# Reading a minibinder's interface with a DUF2267 protein

The binder covers a patch of short helical stretches and loops on a DUF2267 domain-containing protein from Ralstonia pickettii. This surface mixes polar side chains and exposed backbone with nonpolar and aromatic groups.

Target sequence: MPVPFEYQNPTLQFERFLVAARDYSGLATTNMAWNMVVGVLHAFRARLSVADGIRFAQALPPMVRALFVEDWDPALPQREFGDAQGWLADVRSVRHQHNFSPDNAVAAVAHALRDQVPPGTWDRAMQMLPEAARHYWALD

Starting minibinder, 91 residues: MTVEERILALVDRIAPNVPLFRSFVRGDLEHLRKWVKKHPDLTAQELRDILDSLHDFYFVEDPAAPQFSEEDKAELARLFEAYVQEVEAAR

Structure prediction before any mutation:
């Protein structure tokens, strides 16, 4: 059986994802986008059950999936979703000295994910999650 | 030689077998050049803060990374300051 395409060029796919997140957010560099992406993914992860986190991770490209699960302590209590101000505060807490995440950080990452994840795959993943989780990634 | 070319020459010397690292450095410098032009109100200190963030990111402790000497890290910091001065002189 051949190796699936998403595992043949995962670093190229990941580079394109970071560049898209940088460009959607207006950030100056890809390292800033890295910190933003980690913050956005981990803020979302903290508000899911472990089971829902695993379900969401199935839709992610391989390198983004690795970031989503990195440093995950599943024993930590699940947080309430709350509002976008709370999400952004958590996003900005990642490497706080060097976090330049703008107000549109969650939306920028949402756009970059939708560039990478097929629309049907994204929609199915969103349908498996709680309503608040779908609102986190909503683009208006 | 431009400051950007001097930075890439340093990267070739300190990380000769890490072509992806060179690619990221080149991509960041190319984008930053365009980004700075779009932000005419950017102060020299704000640009230093961006470049300090790059410096810390490039040299974060990583078991897969090449061993970098403190002299090489300091040389990149000097080149980043030269970049700031070049940008300020062009305004």
């Amino acid at each position: 059986m051949p190796v699936p395409f998403e595992y043949q060029n995962p670093t190229l796919q990941f580079e394109r994802f970071l560049v898209a997140a940088r460009d959607y957010s207006g950030l100056a560099t890809t390292n800033m986008a890295w910190n933003m992406v980690v913050g956005v993914l981990h803020a979302f992860r903290a508000r899911l059950s472990v089971a829902d986190g695993i379900r969401f991770a199935q839709a992610l490209p391989p390198m983004v999936r690795a970031l989503f699960v990195e440093d995950w302590d599943p024993a930590l209590p699940q947080r309430e979703f709350g509002d976008a101000q709370g999400w952004l505060a958590d996003v900005r807490s990642v490497r706080h000295q060097h976090n330049f995440s703008p107000d549109n950080a969650v939306a920028a990452v949402a756009h970059a994910l939708r560039d990478q994840v097929p629309p049907g795959t994204w929609d199915r993943a969103m349908q498996m999650l709680p309503e608040a989780a779908r609102h986190y990634w909503a683009l208006d | 030689m431009t400051v950007e070319e001097r930075i890439l020459a340093l990267v070739d010397r300190i990380a000769p077998n890490v072509p992806l690292f060179r690619s990221f450095v080149r991509g960041d410098l190319e984008h930053l050049r365009k980004w700075v032009k779009k932000h005419p109100d950017l102060t020299a200190q704000e640009l230093r803060d961006i470049l300090d963030s790059l410096h810390d990111f490039y040299f974060v402790e990583d078991p897969a990374a090449p061993q970098f000497s403190e002299e090489d890290k300091a040389e990149l910091a000097r080149l980043f300051e030269a970049y700031v001065q070049e940008v300020e002189a062009a305004r």

The patch centers on target residues G26 to W34, flanked by E15, R22, R95, H98 and F100. The binder meets it with its second and third helices.

All structures here are computed, and each binding outcome comes from scoring a modelled interface rather than from experiment. Each mutant is built from and compared with the current lead, initially the starting design.

## 1. H31M and F57L

Binder H31, in helix 2, hydrogen-bonds to target R22 and the L27 backbone. Binder F57, in helix 3, rests against target N31 and W34. What happens when methionine and leucine replace them?

Prediction: Binding suffers a large predicted loss, and the model cannot place the binder reliably. Methionine lacks histidine's hydrogen-bonding nitrogens and leucine lacks a ring, so either change could be responsible.

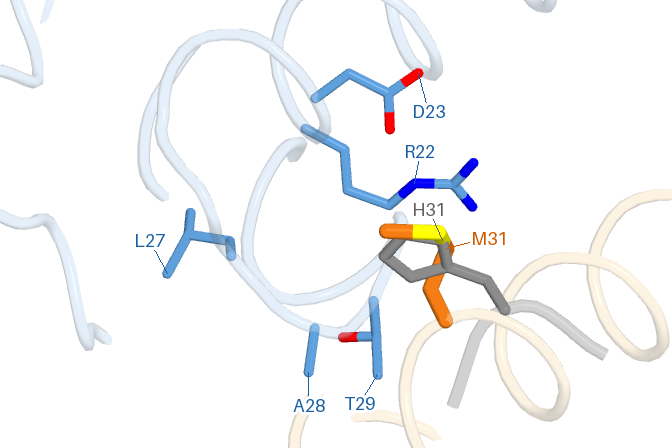
H31M near target R22, L27 and A28, with the old side chain gray, the new one orange and target residues blue. Dashes in these pictures mark polar contacts in a single prediction; the description keeps to bonds found in a majority of the models.

## 2. W35I

In helix 2, binder W35 lies against target L27 and A28 and hydrogen-bonds to the G26 backbone. How does isoleucine compare?

Prediction: The mutant is far less likely to bind, by the model, and its position is uncertain. Isoleucine is still hydrophobic, but probably cannot replace tryptophan's broad face or the ring NH that can donate to a backbone carbonyl.

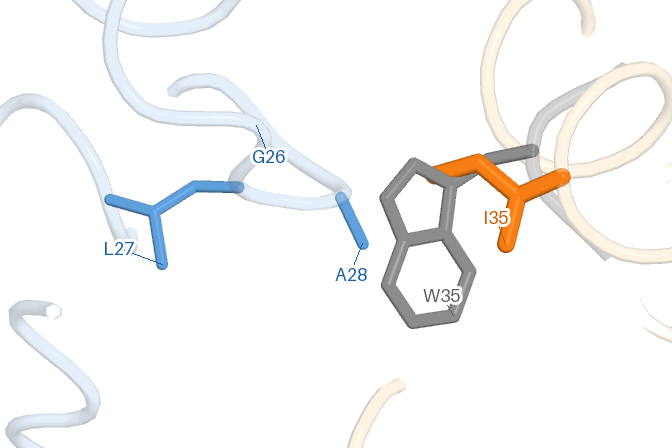
W35I beside target G26, L27 and A28.

## 3. D56S

Binder D56, in helix 3, touches and hydrogen-bonds to target H98. What does serine do here?

Prediction: Predicted binding is about the same, and the change is not kept. Serine retains both the contact and the hydrogen bond, suggesting that a small polar group suffices without a negative charge.

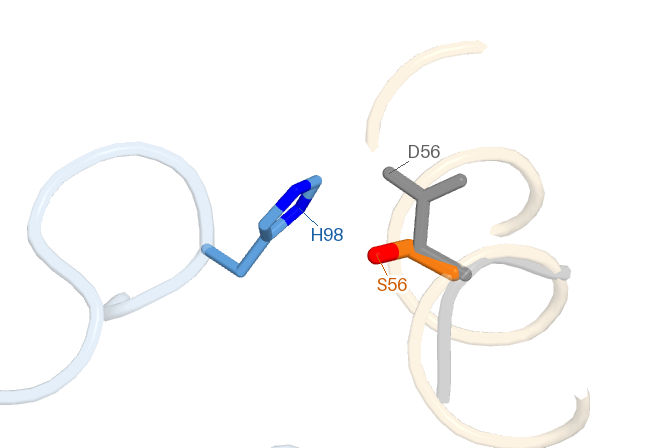
D56S beside target H98.

## 4. I50L and L54K

On binder helix 3, I50 meets target A28 and M32, while L54 meets target T29 and N31. How do leucine at 50 and lysine at 54 fare?

Prediction: The pair is predicted to impair binding severely, leaving no dependable model of the complex. Lysine may be costly to bury, and leucine branches differently from isoleucine, but their effects cannot be separated.

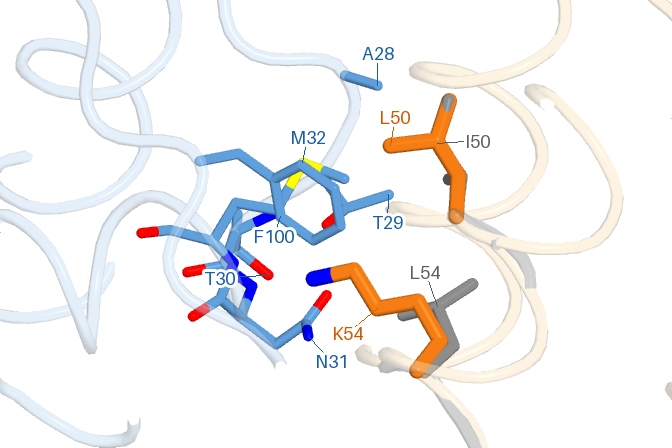
I50L and L54K laid onto the earlier design's pose, near target A28, T29, N31 and M32.

## 5. D28L

Binder D28, in helix 2, touches target T29 and hydrogen-bonds to both the backbone and side chain of T30. What follows from substituting leucine?

Prediction: This is a far poorer predicted binder, with no trustworthy placement. Leucine resembles aspartate in shape but cannot accept hydrogen bonds, which probably leaves the polar groups of target T30 without a partner.

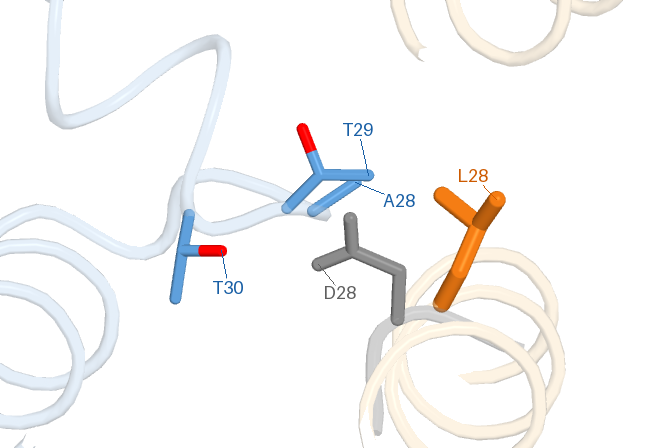
D28L near target A28, T29 and T30.

## 6. D49E and F57L

In helix 3, binder D49 grazes target F100, and binder F57 lies against target N31 and W34. What is the effect of a longer acid at 49 with leucine at 57?

Prediction: The result is a predicted loss. E49 makes no lasting contact, and L57 reaches target N31 and R95 but misses W34. Target N31 gains a hydrogen bond from binder D28 and contact with binder Y58, while losing its bond to binder S53. Losing the aromatic contact may matter, though D49E could contribute.

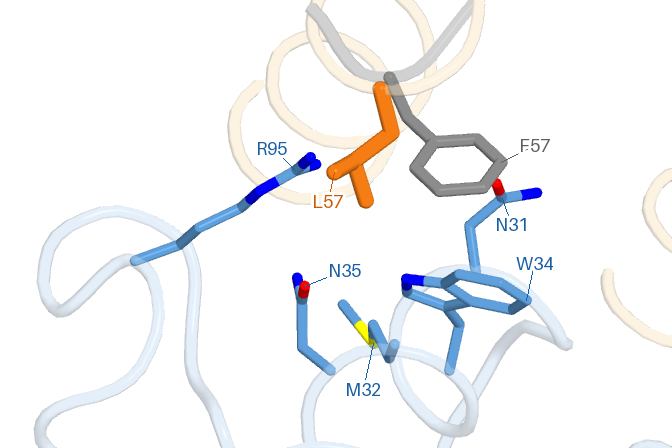
F57L near target N31, W34 and R95.

## 7. L20M

Binder L20, in helix 2, only brushes target E15. How does the more flexible methionine perform?

Prediction: The model sees essentially no difference in binding, and the starting design remains the current lead. M20 skims target T11 and E15, consistent with a peripheral position that contributes little directly.

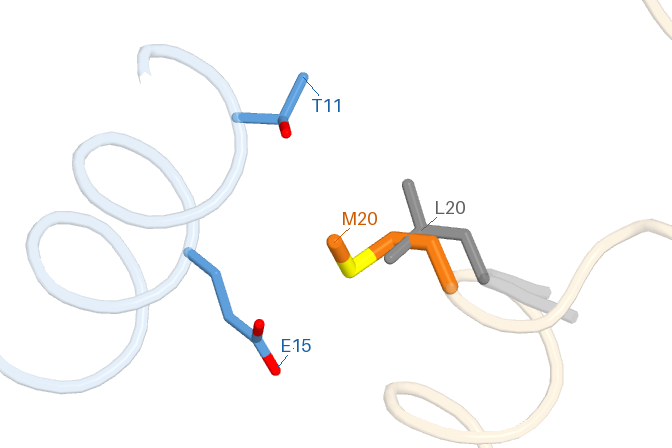
L20M near target T11 and E15.

## 8. F24R

Binder F24, in helix 2, sits against target E15. What happens with arginine in its place?

Prediction: A large predicted gain makes this mutant the current lead. A positive charge plausibly suits the acidic neighbor, yet R24 only grazes target E15 and shows no salt bridge.

The benefit may instead come from how the binder settles. Binder H31 switches its backbone partner from target L27 to A28, binder D49 leans on target F100, and the binder S53 backbone hydrogen-bonds to target N31. Binder L54 loosens its contact with that same asparagine.

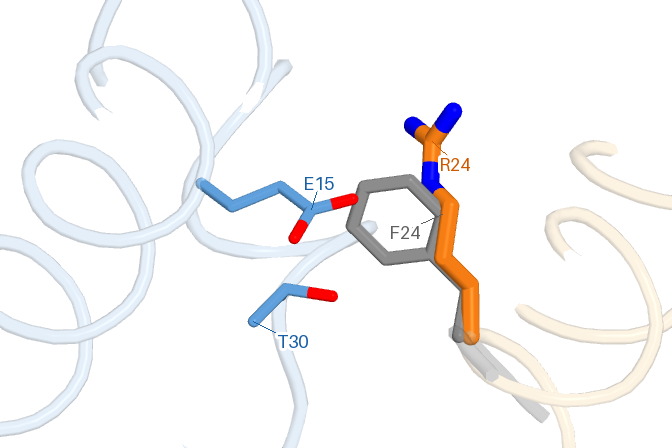
F24R near target E15 and T30.

## 9. L32I and F57W

Binder L32, in helix 2, lightly touches target A28 and T29, while binder F57 meets target N31 and W34. How do isoleucine at 32 and tryptophan at 57 compare?

Prediction: By the model, binding becomes much less likely and the arrangement of the complex is uncertain. The larger ring may crowd the site, or isoleucine's branching near the backbone may unsettle helix 2.

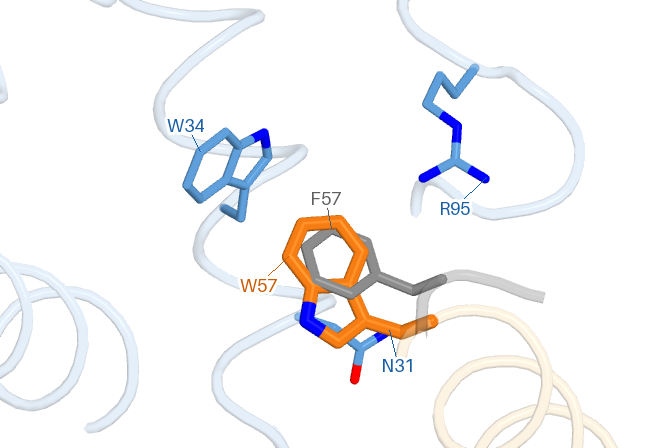
F57W near target N31, W34 and R95.

## 10. S53F

Binder S53, in helix 3, hydrogen-bonds to target N31 through both side chain and backbone, and touches target H98 and F100. What does phenylalanine do here?

Prediction: It is predicted to impair binding greatly. F53 keeps the backbone bond and contacts target N31, M32, H98 and F100, but the side-chain bond disappears and binder D56 loses hold of target H98. The added bulk appears to disrupt polar interactions worth more than the new packing.

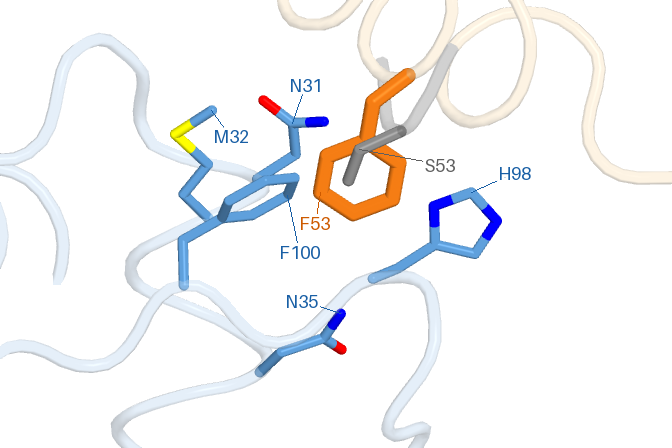
S53F among target N31, M32, H98 and F100.

## 11. I50L and S53G

Binder I50 rests against target A28 and M32, and binder S53 is hydrogen-bonded to target N31. What results from leucine at 50 and glycine at 53?

Prediction: The predicted loss is large. L50 keeps target M32 but trades A28 for F100, while G53 merely brushes target N31 and H98. Glycine removes the hydroxyl and tends to destabilize helices, although the shifted packing at 50 may share the blame.

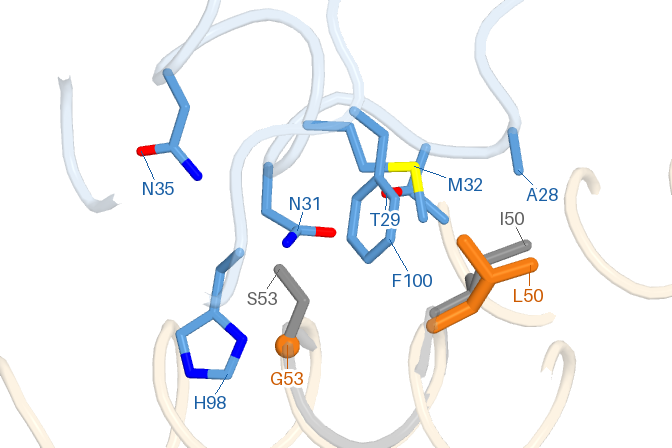
I50L and S53G near target A28, N31, M32, H98 and F100.

## 12. H31W and S53L

Binder H31 hydrogen-bonds to target R22 and the A28 backbone, and binder S53 to target N31. How does the design respond to tryptophan at 31 and leucine at 53?

Prediction: It becomes a much poorer predicted binder that the model cannot position with confidence. Both changes put larger, more hydrophobic groups at polar contacts, so crowding or lost hydrogen bonds at either site could explain it.

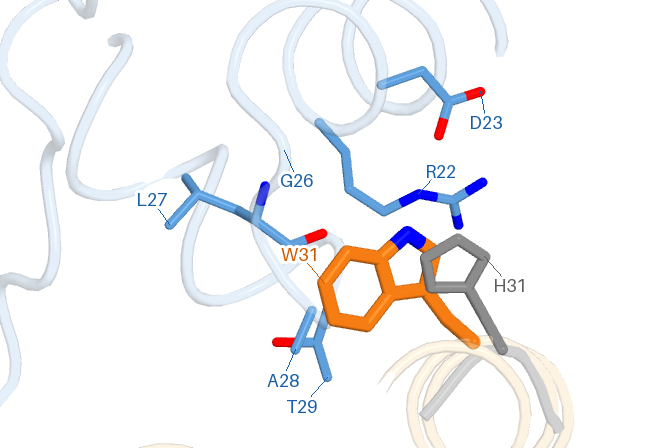
H31W laid onto the earlier design's pose, near target R22, L27 and A28.

## 13. D56E and F57L

Binder D56 touches and hydrogen-bonds to target H98, next to binder F57 against target N31 and W34. What do glutamate at 56 and leucine at 57 bring?

Prediction: They bring a steep predicted loss. E56 keeps the hydrogen bond but not the packing, and L57 meets only target N31. Binder L54 regains that asparagine, but binder H31 loses its bond to target A28, and binder S53 slips from target H98 and F100. Leucine again misses target W34, a plausible cause that remains untested alone.

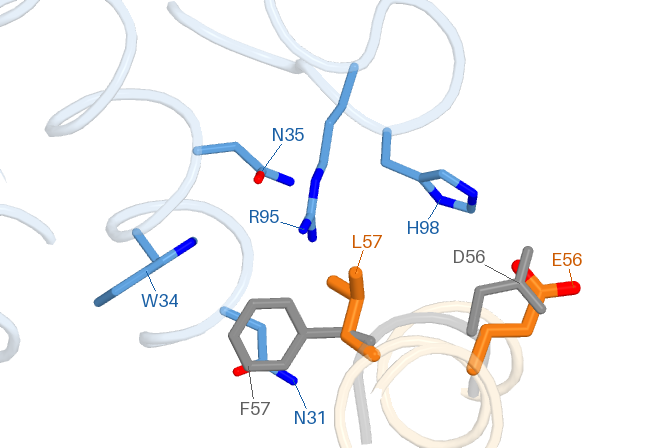
D56E and F57L near target N31, W34 and H98.

## 14. F21L and E61D

Binder F21, in helix 2, has no persistent target contact. Binder E61, in helix 3, forms a salt bridge with target R95 in the current lead. What happens with leucine at 21 and aspartate at 61?

Prediction: The mutant is more likely to bind, by the model, and becomes the current lead. D61 keeps the salt bridge and also nestles against target R95, while L21 stays clear of the target. The shorter acid may make a snugger pair, but an indirect effect of F21L is also possible.

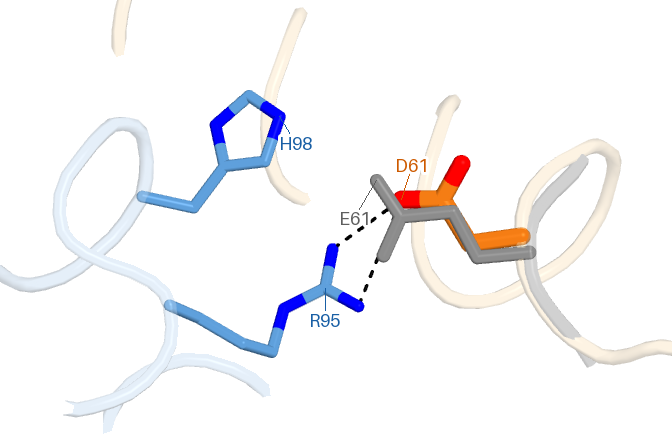
E61D near target R95 and H98.

## 15. V18L and L20S

Neither binder V18, in a loop, nor binder L20, in helix 2, consistently touches the target in the current lead. How do leucine at 18 and serine at 20 fare?

Prediction: Together they are predicted to improve binding, and both carry forward into the current lead. Neither new residue makes a lasting target contact, though binder Y58 now meets target N31. The contacts do not readily explain the gain, which may arise within the binder.

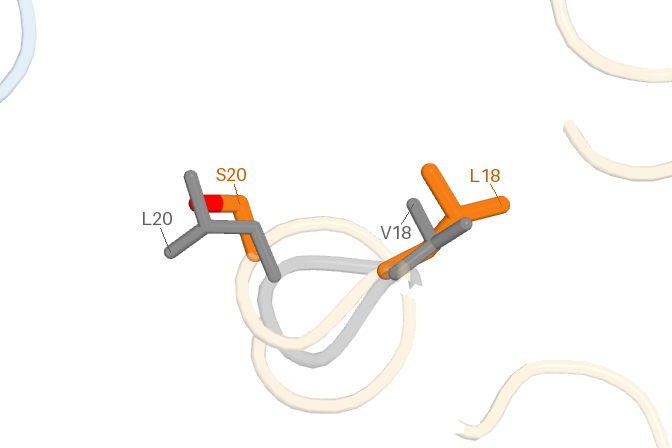
V18L and L20S, with no target residue close enough to be drawn.

## 16. D28S

Binder D28 lies against target T29 and T30, hydrogen-bonding to the backbone and side chain of T30. How does serine compare?

Prediction: The mutant is far less likely to bind, by the model. S28 only grazes target T30, and binder Y58 loses target N31. Alongside D28L, this suggests that neither similar shape nor polarity alone replaces the reach and bonding of the carboxylate.

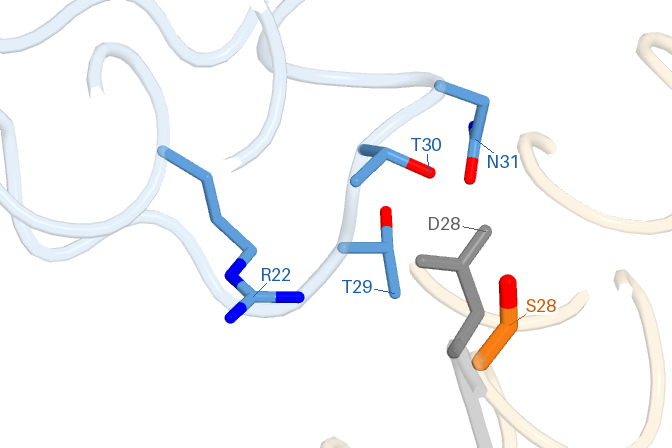
D28S near target T29, T30 and N31.

## 17. F57Y and D61N

Binder F57 meets target N31 and W34, and binder D61 forms a salt bridge with target R95. What is the effect of tyrosine at 57 and asparagine at 61?

Prediction: A large predicted loss follows. Y57 preserves the ring's contacts, but neutral N61 scarcely reaches target R95, and binder Y58 leaves target N31. The missing salt bridge is a likely contributor, though tyrosine's added hydroxyl could also be unfavorable.

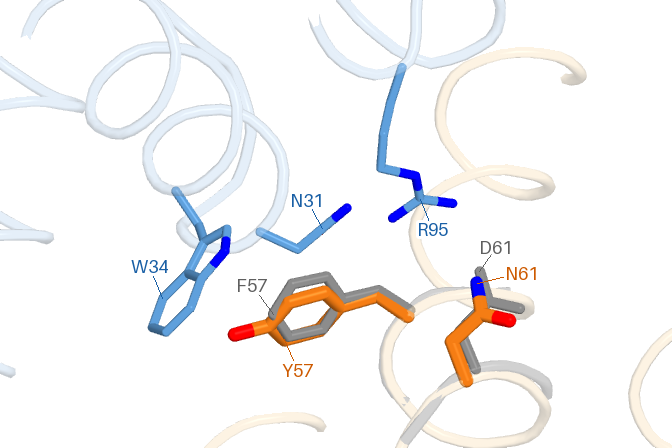
F57Y and D61N near target N31, W34 and R95.

## 18. D49K and L54F

Binder D49 rests on target F100, while binder L54 lightly touches target T29 and N31. What happens with lysine at 49 and phenylalanine at 54?

Prediction: This is a poorer predicted binder, so the current lead stands. K49 still meets target F100 and F54 presses on target T29, but binder S53 loses its side-chain bond to target N31. The bulkier neighbor may displace that serine, although the charge reversal could matter too.

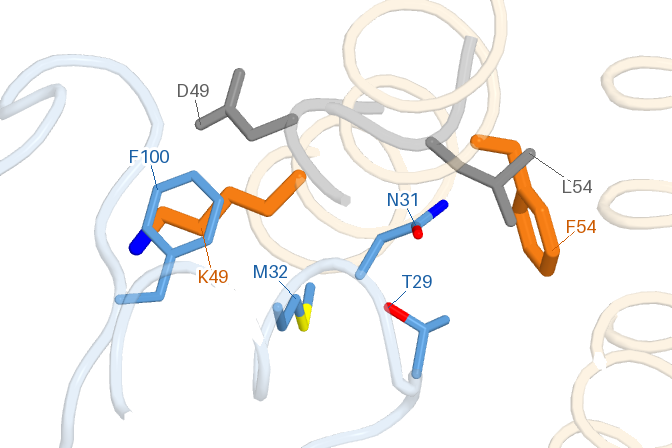
D49K and L54F near target T29, N31 and F100.

## What this target wants from a binder

The best design is mutant 15, which carries V18L, L20S, F21L, F24R and E61D. It is a far better predicted binder than the start, with a confidently modelled interface.

Final sequence: MTVEERILALVDRIAPNLPSLRSRVRGDLEHLRKWVKKHPDLTAQELRDILDSLHDFYFVDDPAAPQFSEEDKAELARLFEAYVQEVEAAR

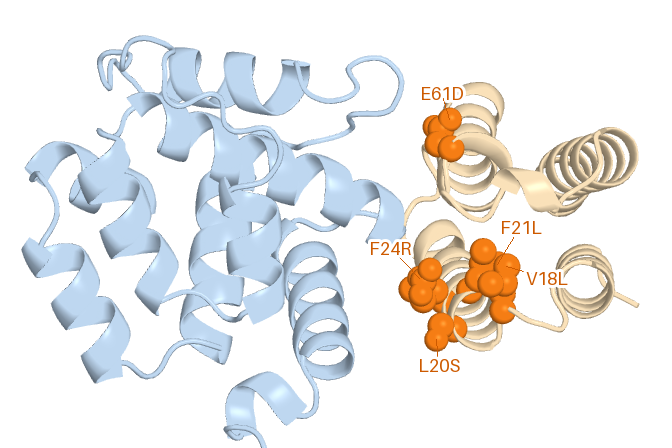
The final complex, with the target pale blue, the binder pale orange and side chains that differ from the start as orange spheres.

On binder helix 2, the predictions favor aspartate at 28 to bond with target T30, and tryptophan at 35 to cover target L27 and A28 and bond to the G26 backbone. Arginine is preferred to phenylalanine at 24, near target E15. Histidine at 31 links target R22 with the A28 backbone, though it was only changed in pairs.

On binder helix 3, they favor a small hydrogen-bonding residue at 53, facing target N31, while either aspartate or serine at 56 serves target H98. Paired changes give more tentative support to isoleucine at 50 against target A28 and M32, phenylalanine at 57 against target N31 and W34, and a short acid at 61 for target R95. Binder D49 and Y58 round out the interface at target F100 and N31.

The predictions argue against trading hydrogen bonds for hydrophobic bulk, crowding binder position 53, shrinking W35 or removing the carboxylate at 28. The predicted gains all come from changes at or beyond the edge of the interface, with its central side chains left intact.